Scientist: The target is a SWIRM domain-containing protein from Amphimedon queenslandica: MCSTGKTKYSLTPLNITYSPGVEQLDHEEKQICSVHRILPDVYLHCKGVMIAESRKCGGKLRLMDARKLCRIDVNKTRKIYNHLVSKKLVQPPS

The starting antibody Fv, with heavy (H:) and light (L:) chains each numbered sequentially, is: VH: QVQLQQSDAELVKPGASVKISCKASGYTYTYVFMHWAKQKPEQGLEWIGYIFLSVDFAKYNEKFKGKATLTADKSSSTAYMQLNSLTSEDSAVYFCKRRGSDHWGQGTTLTVSS VL: DIQMTQSPASLSVSVGETVTITCRASENIYDELAWYQQKQGKSPQLLVYAASKLADGVPSRFSGSGSGTQYSLKINSLQSEDFGSYYCQHDYDAALTFGGGTRLEIK

Predicted complex (target, then binder):
Amino acid sequence: MCSTGKTKYSLTPLNITYSPGVEQLDHEEKQICSVHRILPDVYLHCKGVMIAESRKCGGKLRLMDARKLCRIDVNKTRKIYNHLVSKKLVQPPS
Amino acid sequence: QVQLQQSDAELVKPGASVKISCKASGYTYTYVFMHWAKQKPEQGLEWIGYIFLSVDFAKYNEKFKGKATLTADKSSSTAYMQLNSLTSEDSAVYFCKRRGSDHWGQGTTLTVSS
Amino acid sequence: DIQMTQSPASLSVSVGETVTITCRASENIYDELAWYQQKQGKSPQLLVYAASKLADGVPSRFSGSGSGTQYSLKINSLQSEDFGSYYCQHDYDAALTFGGGTRLEIK
């Protein structure tokens, strides 16, 4: 009887195999998009605007300002932002 | 269908600089990484770097830092590579390549000769 | 950085033979590997992407296989138009890494 009762909507990875822009992602970026249900073209747009905005401030970008740039939910924005920070494409404020 | 058209072959003297272009036409996608590669005669391919066209952001192979400068004009879908302080070791065919696709530019032959 | 070791460096074979070219990565590349054919004076042409997927218009005598760090390109029943150079190429962390190439000559 014990089917798990887990909420499938929040745990099912997105199939991005044929999504526009997927071939512009590396493996980690594909995993982020799939696991967090972010379309590749949305991810790439957010990546571009975050990098561009950070260049106005010496490579620095606050997460709250990143939220204003992306028209997706805050949790997805945070995943993208954290990945860009980990790759040193943007810097958090000091 | 994406097509990449590179600028014409160059014959230059040592110490000069050149700027090679790579124009994307046909179906283009805004968020594209464009790679550059070098191939000396009868030798393999060597990665120079890439540029993220939408942002004009470049990353380089360490061997080419200071030698190559990558830029882009996204309004014309054109990537550029400038090579500085040319020597005979820079004589090669240079290719642009869109990431993830099978589209390569036709190559630009650079000959550095005294 | 990821190193790609391609072998053999050259082969001399007859039409109709079966050829296998290998490419070894220094770390897991998650099947993000392509095989290219390059004729002298031409740009590379894609044969296989994602390790095993045949590009459009490529004859079925070409096939790719492998996973992790070990990958192969196989050419069954070699044709005279198959001579040239072959390269593996990895594109995992936004950098391109090429194997050293294999020059395929037909006896």

All structures and outcomes here come from comparing computed models, not from measurements.

The first trial is H:Y31T, in CDR-H1, where the tyrosine lies against target residues L44 and H45 and hydrogen-bonds to H45. How does this substitution alter the interaction?

Colleague: The predicted interaction is greatly diminished. The binder can't be placed reliably, so there are no new contacts to read, but threonine is probably too short to replace the ring and its hydroxyl.

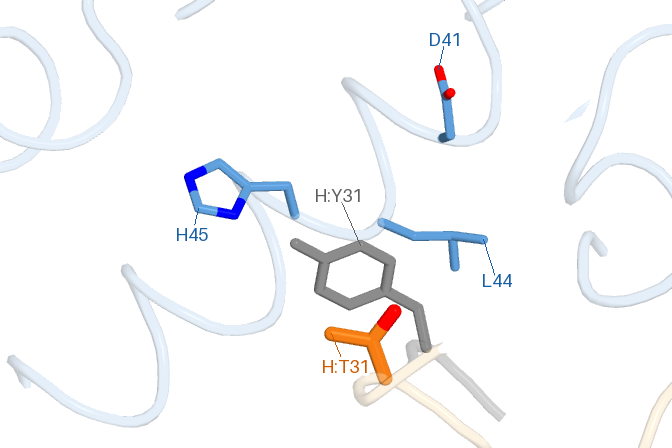
H:Y31T, with the old side chain in gray, the new one in orange, and target residues D41, L44 and H45 in blue. Each close-up shows one of several predicted models, with close polar atoms joined by dashes; the text follows the consensus of the predictions, so the two can differ.

Scientist: H:F33, also in CDR-H1, touches target K47, and its backbone hydrogen-bonds to Q24. What happens to binding with H:F33Y?

Colleague: It's predicted to improve, and this becomes the running best. Tyrosine keeps the backbone bond, rests against Q24 and hydrogen-bonds to K47, so its hydroxyl likely gives the lysine a polar partner without sacrificing the ring. H:R99 and L:Y92 also gain bonds to the target backbone, at L25 and H27 respectively.

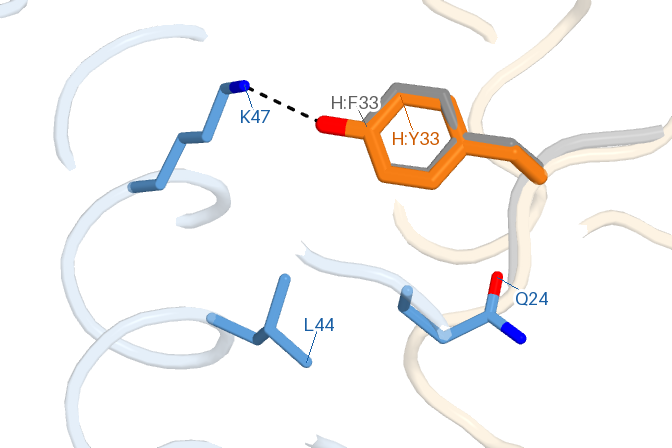
H:F33Y beside target Q24, L44 and K47.

Scientist: Is binding lower or higher after H:Y33V, which replaces that new partner of Q24 and K47?

Colleague: Much lower, as modelled. Only the backbone bond to Q24 survives at this position, presumably because valine lacks both the reach and the hydroxyl.

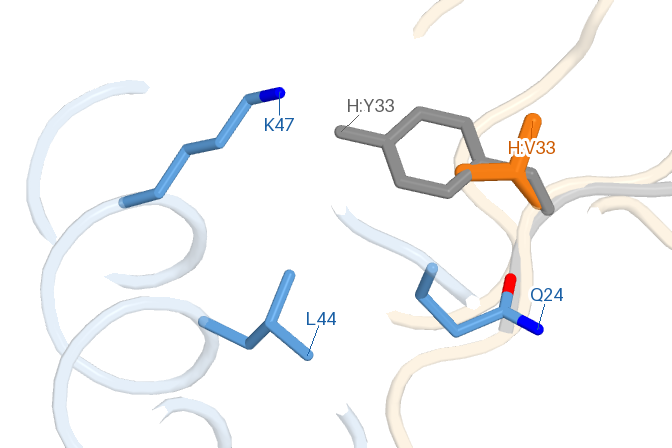
H:Y33V beside target Q24, L44 and K47.

Scientist: In CDR-H2, H:F52 meets target L44 and K47, while H:L53 has no consistent contact. How does H:F52W/H:L53V alter the interaction?

Colleague: The computed interaction is enhanced, and both substitutions join the running best. Tryptophan covers G48 as well as L44 and K47, while valine, like leucine, makes no lasting contact. The broader ring lying against the helix is the likelier cause, though neither change is tested alone.

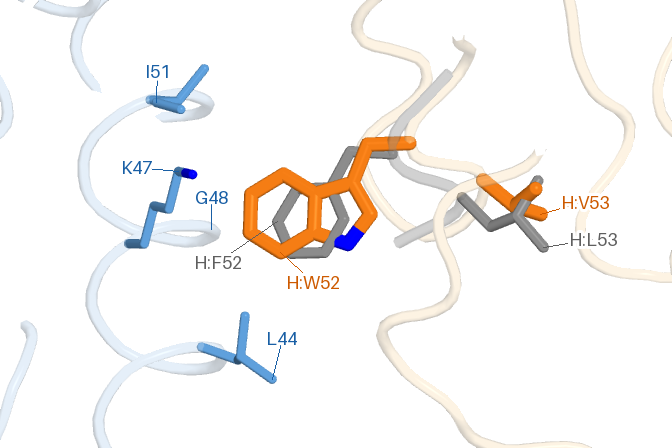
H:F52W/H:L53V with target L44, K47, G48 and I51.

Scientist: H:Y33 engages target Q24 and K47, and L:A94 in CDR-L3 just grazes D26. What happens if we go with H:Y33W/L:A94D?

Colleague: Predicted binding gets much weaker. Aspartate forms a salt bridge with K47 and touches L89, but tryptophan keeps only the backbone bond to Q24, and the binder shifts on the target. New salt bridges apparently don't make up for the disturbed fit, though either substitution could contribute to it.

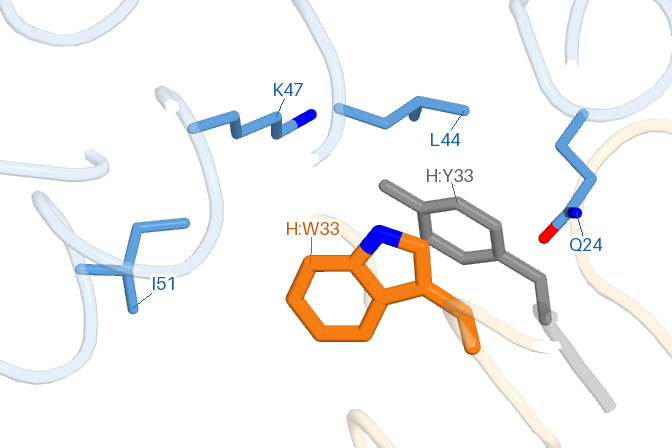
H:Y33W with target Q24, L44, K47 and I51.

Scientist: The backbone of H:D56, in CDR-H2, bonds to target R55. H:R99, in CDR-H3, lies against Q24 and bonds to the backbone of E23, Q24 and L25. Is binding lower or higher after H:D56F/H:R99H?

Colleague: Far lower in the prediction. Phenylalanine preserves the R55 bond, and histidine still contacts Q24, but the bonds to the target backbone vanish. Losing the long, positive side chain is a plausible cause, though the phenylalanine may also cost something.

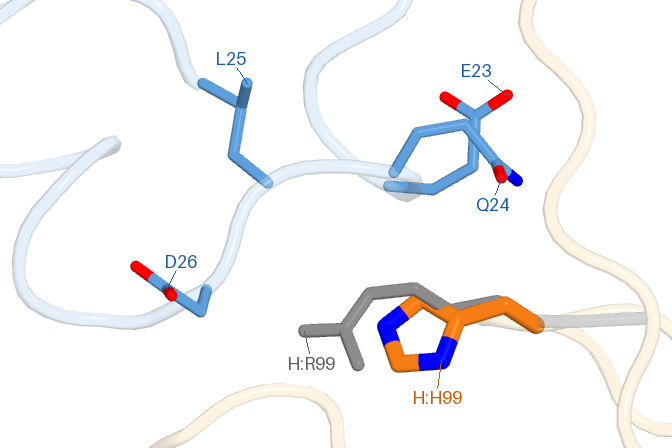
H:R99H with target E23, Q24, L25 and D26.

Scientist: H:Y29, in CDR-H1, spreads over target P20, G21, Q24, D41 and L44, while L:A94 brushes D26. How does H:Y29S/L:A94V alter the interaction?

Colleague: It leaves the modelled interaction about the same, so neither is kept. Serine loses the tyrosine's contacts, and valine settles against D26. Either those contacts are worth little or the valine offsets their loss.

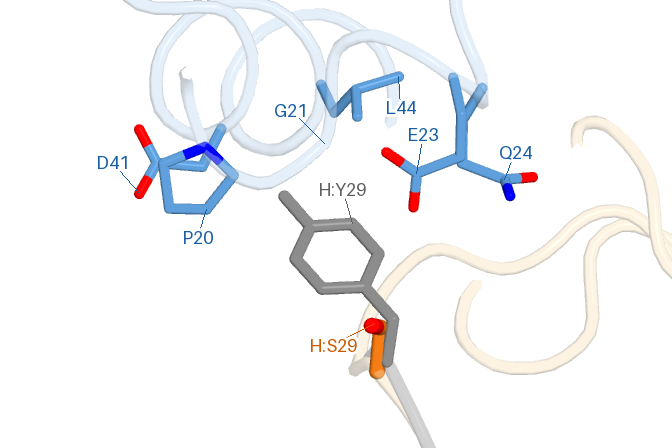
H:Y29S with target P20, G21, E23, Q24, D41 and L44.

Scientist: H:F57, in CDR-H2, sits against target I51, R55 and L89. What happens to binding with H:F57L?

Colleague: It's predicted to be roughly unchanged, and the running best stands. Leucine only skims those residues, while H:V55 picks up contact with R55. A smaller hydrophobic side chain seems adequate here.

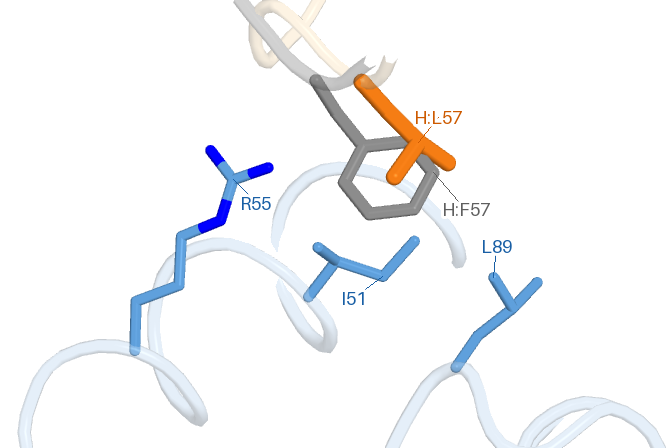
H:F57L with target I51, R55 and L89.

Scientist: H:Y29N/H:R99E replaces the tyrosine over target P20 and G21 and the arginine holding the backbone from E23 to L25. Is binding lower or higher?

Colleague: It's computed to be far lower. Asparagine makes no stable contact, and glutamate touches Q24 without hydrogen bonds. Glutamate can't donate bonds to backbone carbonyls and may be repelled by E23 and D26. Since an earlier trial tolerates losing H:Y29, I suspect the charge reversal, but it isn't isolated.

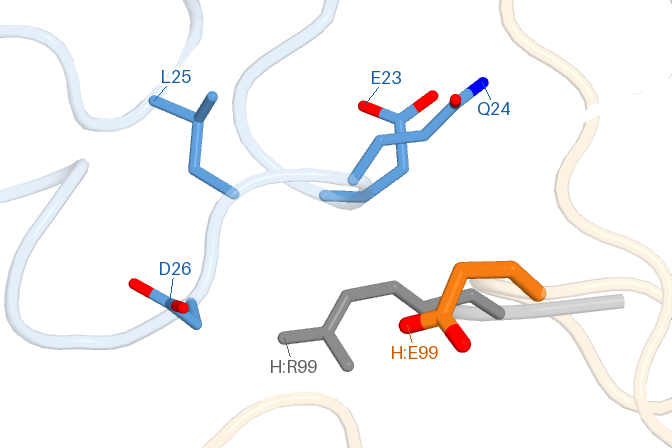
H:R99E with target E23, Q24, L25 and D26.

Scientist: Back to H:Y31, which contacts target L44 and H45. How does H:Y31S alter the interaction?

Colleague: The predicted interaction is diminished. Serine still touches L44 but loses H45 entirely. Like threonine, it suggests that a hydroxyl on a short side chain can't stand in for tyrosine. The contacts don't explain why threonine fares worse.

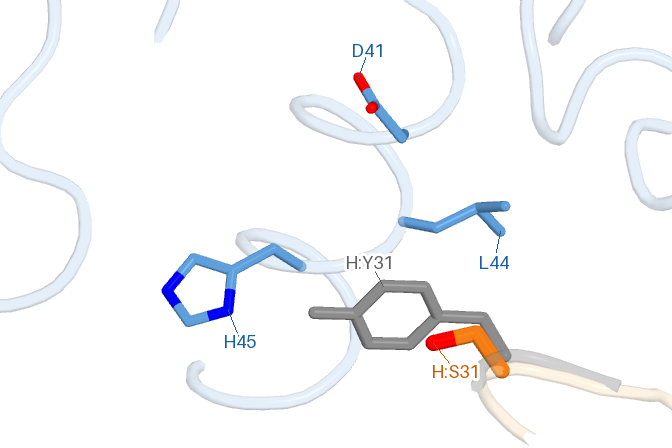
H:Y31S with target D41, L44 and H45.

Scientist: H:S54, in CDR-H2, has no persistent contact with the target. What happens if we go with H:S54F?

Colleague: Modelled binding improves, making this the running best. Phenylalanine reaches target H45 and G48. Glycine has no side chain, so it probably leaves a shallow hollow on the helix that a flat ring can cover.

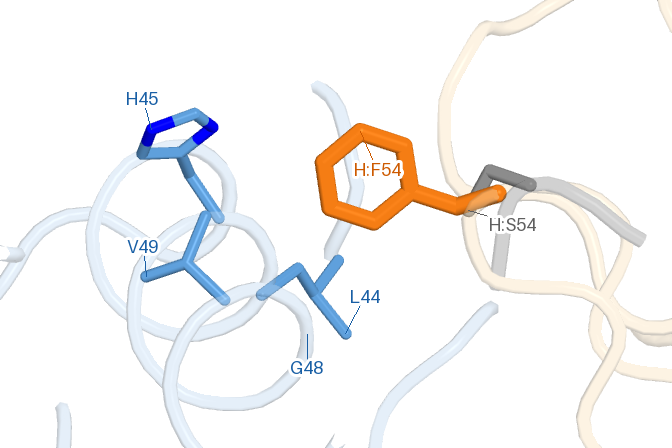
H:S54F with target L44, H45, G48 and V49.

Scientist: Nearby, H:W52 covers target L44, K47 and G48. Is binding lower or higher after H:W52D?

Colleague: Much lower, by prediction. Aspartate finds no steady partner, even with K47 close by. The site appears to need a broad nonpolar surface more than a complementary charge.

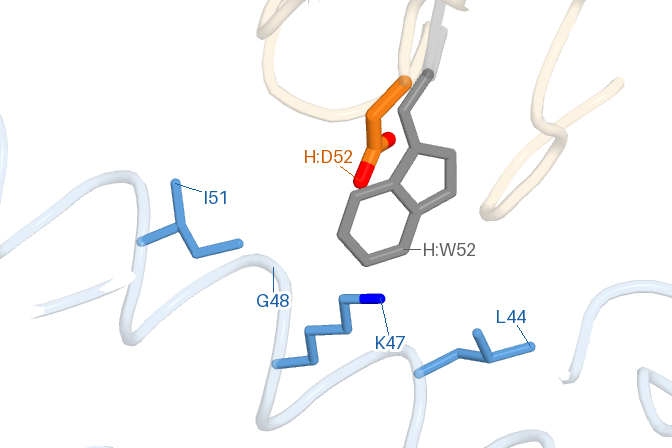
H:W52D with target L44, K47, G48 and I51.

Scientist: H:R99 now bonds to the target backbone at E23 and L25 and contacts Q24. How does H:R99K alter the interaction?

Colleague: The computed interaction is essentially unaltered, and arginine stays. Lysine keeps the Q24 contacts but drops the E23 and L25 bonds. Those bonds therefore seem dispensable, and a long, positive side chain near acidic E23 and D26 may be what the histidine and glutamate variants lack.

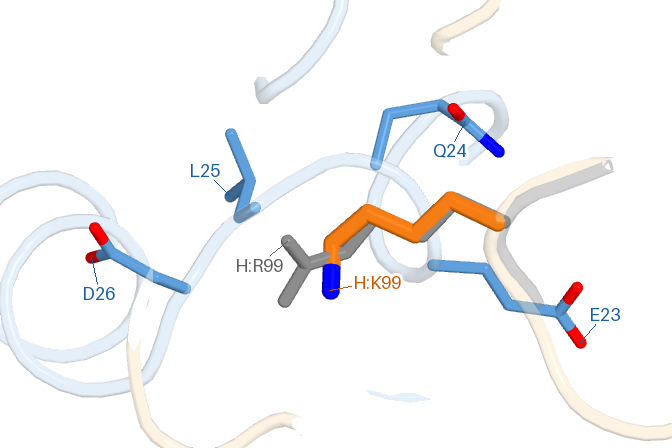
H:R99K with target E23, Q24, L25 and D26.

Scientist: With H:Y33 on target Q24 and K47, and L:A94 hardly reaching D26, what happens with H:Y33W/L:A94Y?

Colleague: Binding is expected to weaken. Tryptophan lies against Q24 and K47 but loses the hydrogen bond to K47. L:Y94 touches D26 and bonds to E29, K47 and the Q24 backbone, yet those additions apparently can't compensate for replacing H:Y33.

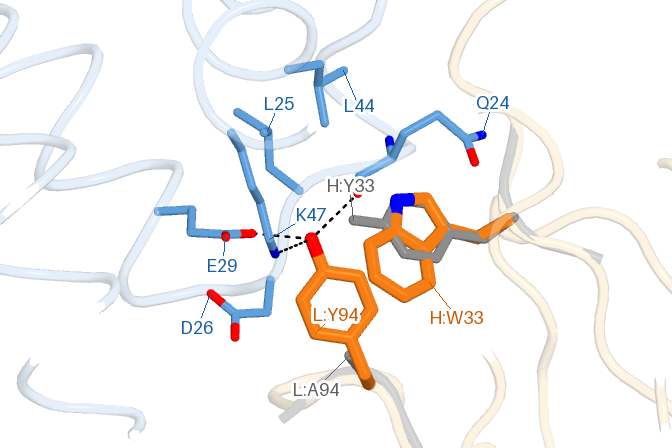
H:Y33W/L:A94Y with target Q24, L25, D26, E29, L44 and K47.

Scientist: And after H:Y33W alone, at that same Q24 and K47 site, is binding lower or higher?

Colleague: Lower in the models, so tryptophan carries a cost of its own. It touches Q24 and L44 but makes neither of tyrosine's hydrogen bonds. The larger ring, with no hydroxyl, probably suits this polar spot less well.

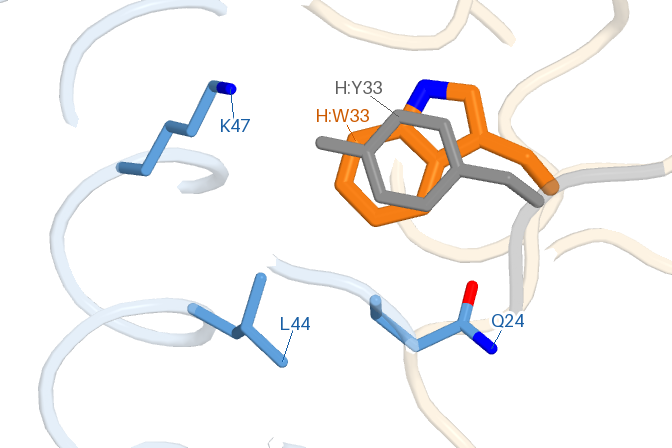
H:Y33W with target Q24, L44 and K47.

Scientist: H:D56 bonds to target R55 through its backbone. How does H:D56G alter the interaction?

Colleague: The predicted interaction is about the same, so aspartate stays. Glycine only brushes R55, which suggests that neither the bond nor the acidic side chain matters much.

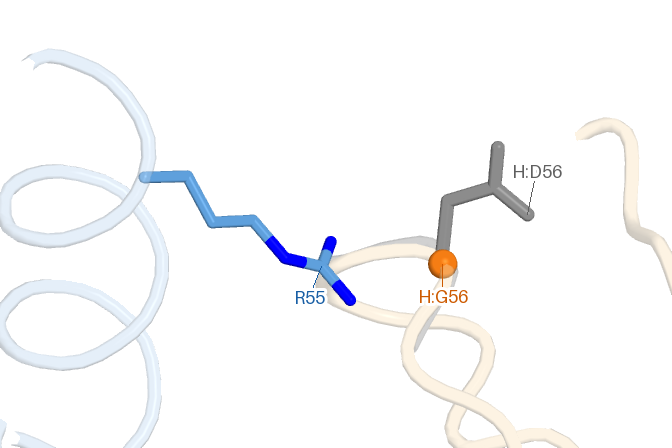
H:D56G with target R55.

Scientist: H:F54 rests on target H45 and G48. What happens to binding with H:F54N?

Colleague: It's predicted to get much weaker. Asparagine, like the original serine, has no lasting contact, which supports the idea that this patch rewards a large nonpolar side chain.

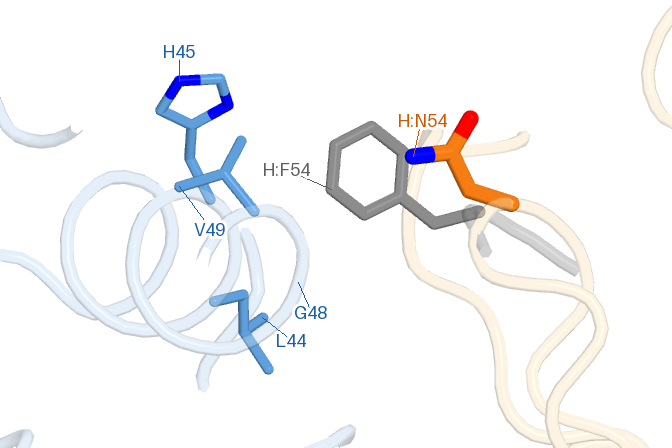
H:F54N with target L44, H45, G48 and V49.

Scientist: Which design is best overall?

Colleague: The one carrying H:F33Y/H:F52W/H:L53V/H:S54F. Its predicted binding is far better than the starting design's, and its interface is modelled with confidence.

Its sequence is: VH: QVQLQQSDAELVKPGASVKISCKASGYTYTYVYMHWAKQKPEQGLEWIGYIWVFVDFAKYNEKFKGKATLTADKSSSTAYMQLNSLTSEDSAVYFCKRRGSDHWGQGTTLTVSS VL: DIQMTQSPASLSVSVGETVTITCRASENIYDELAWYQQKQGKSPQLLVYAASKLADGVPSRFSGSGSGTQYSLKINSLQSEDFGSYYCQHDYDAALTFGGGTRLEIK

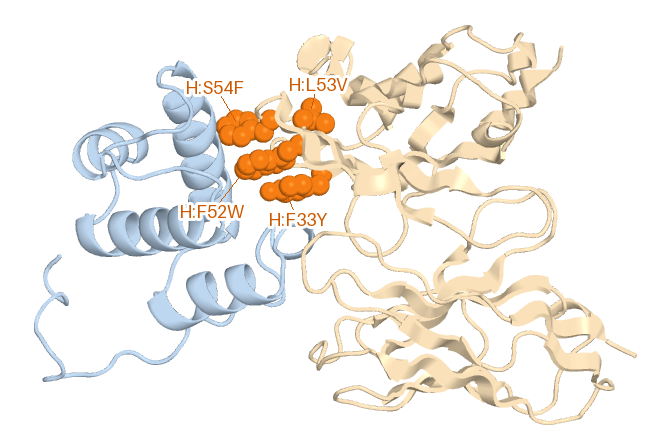
The final complex, with the target in pale blue, the binder in pale orange, and side chains that differ from the start as orange spheres.

Scientist: So what does this target want from a binder?

Colleague: The predictions favor aromatic side chains along the target helix from L44 to G48. That means tyrosine at H:31 for L44 and H45, tyrosine at H:33 to bridge Q24 and K47, and broad rings around G48, here H:W52 and H:F54. They also favor arginine or lysine at H:99, beside Q24 and its acidic neighbors.

There appears to be more freedom at H:56, H:57 and perhaps H:29. L:Y30, L:E32 and L:Y92 contact target H27, and L:E32 pairs with K30, but their importance is untested.

The predictions argue against small polar residues at H:31, H:52 and H:54, against valine or tryptophan at H:33 and, less certainly, against removing the positive charge at H:99. Extra contacts from L:94 don't appear to repay giving up H:Y33.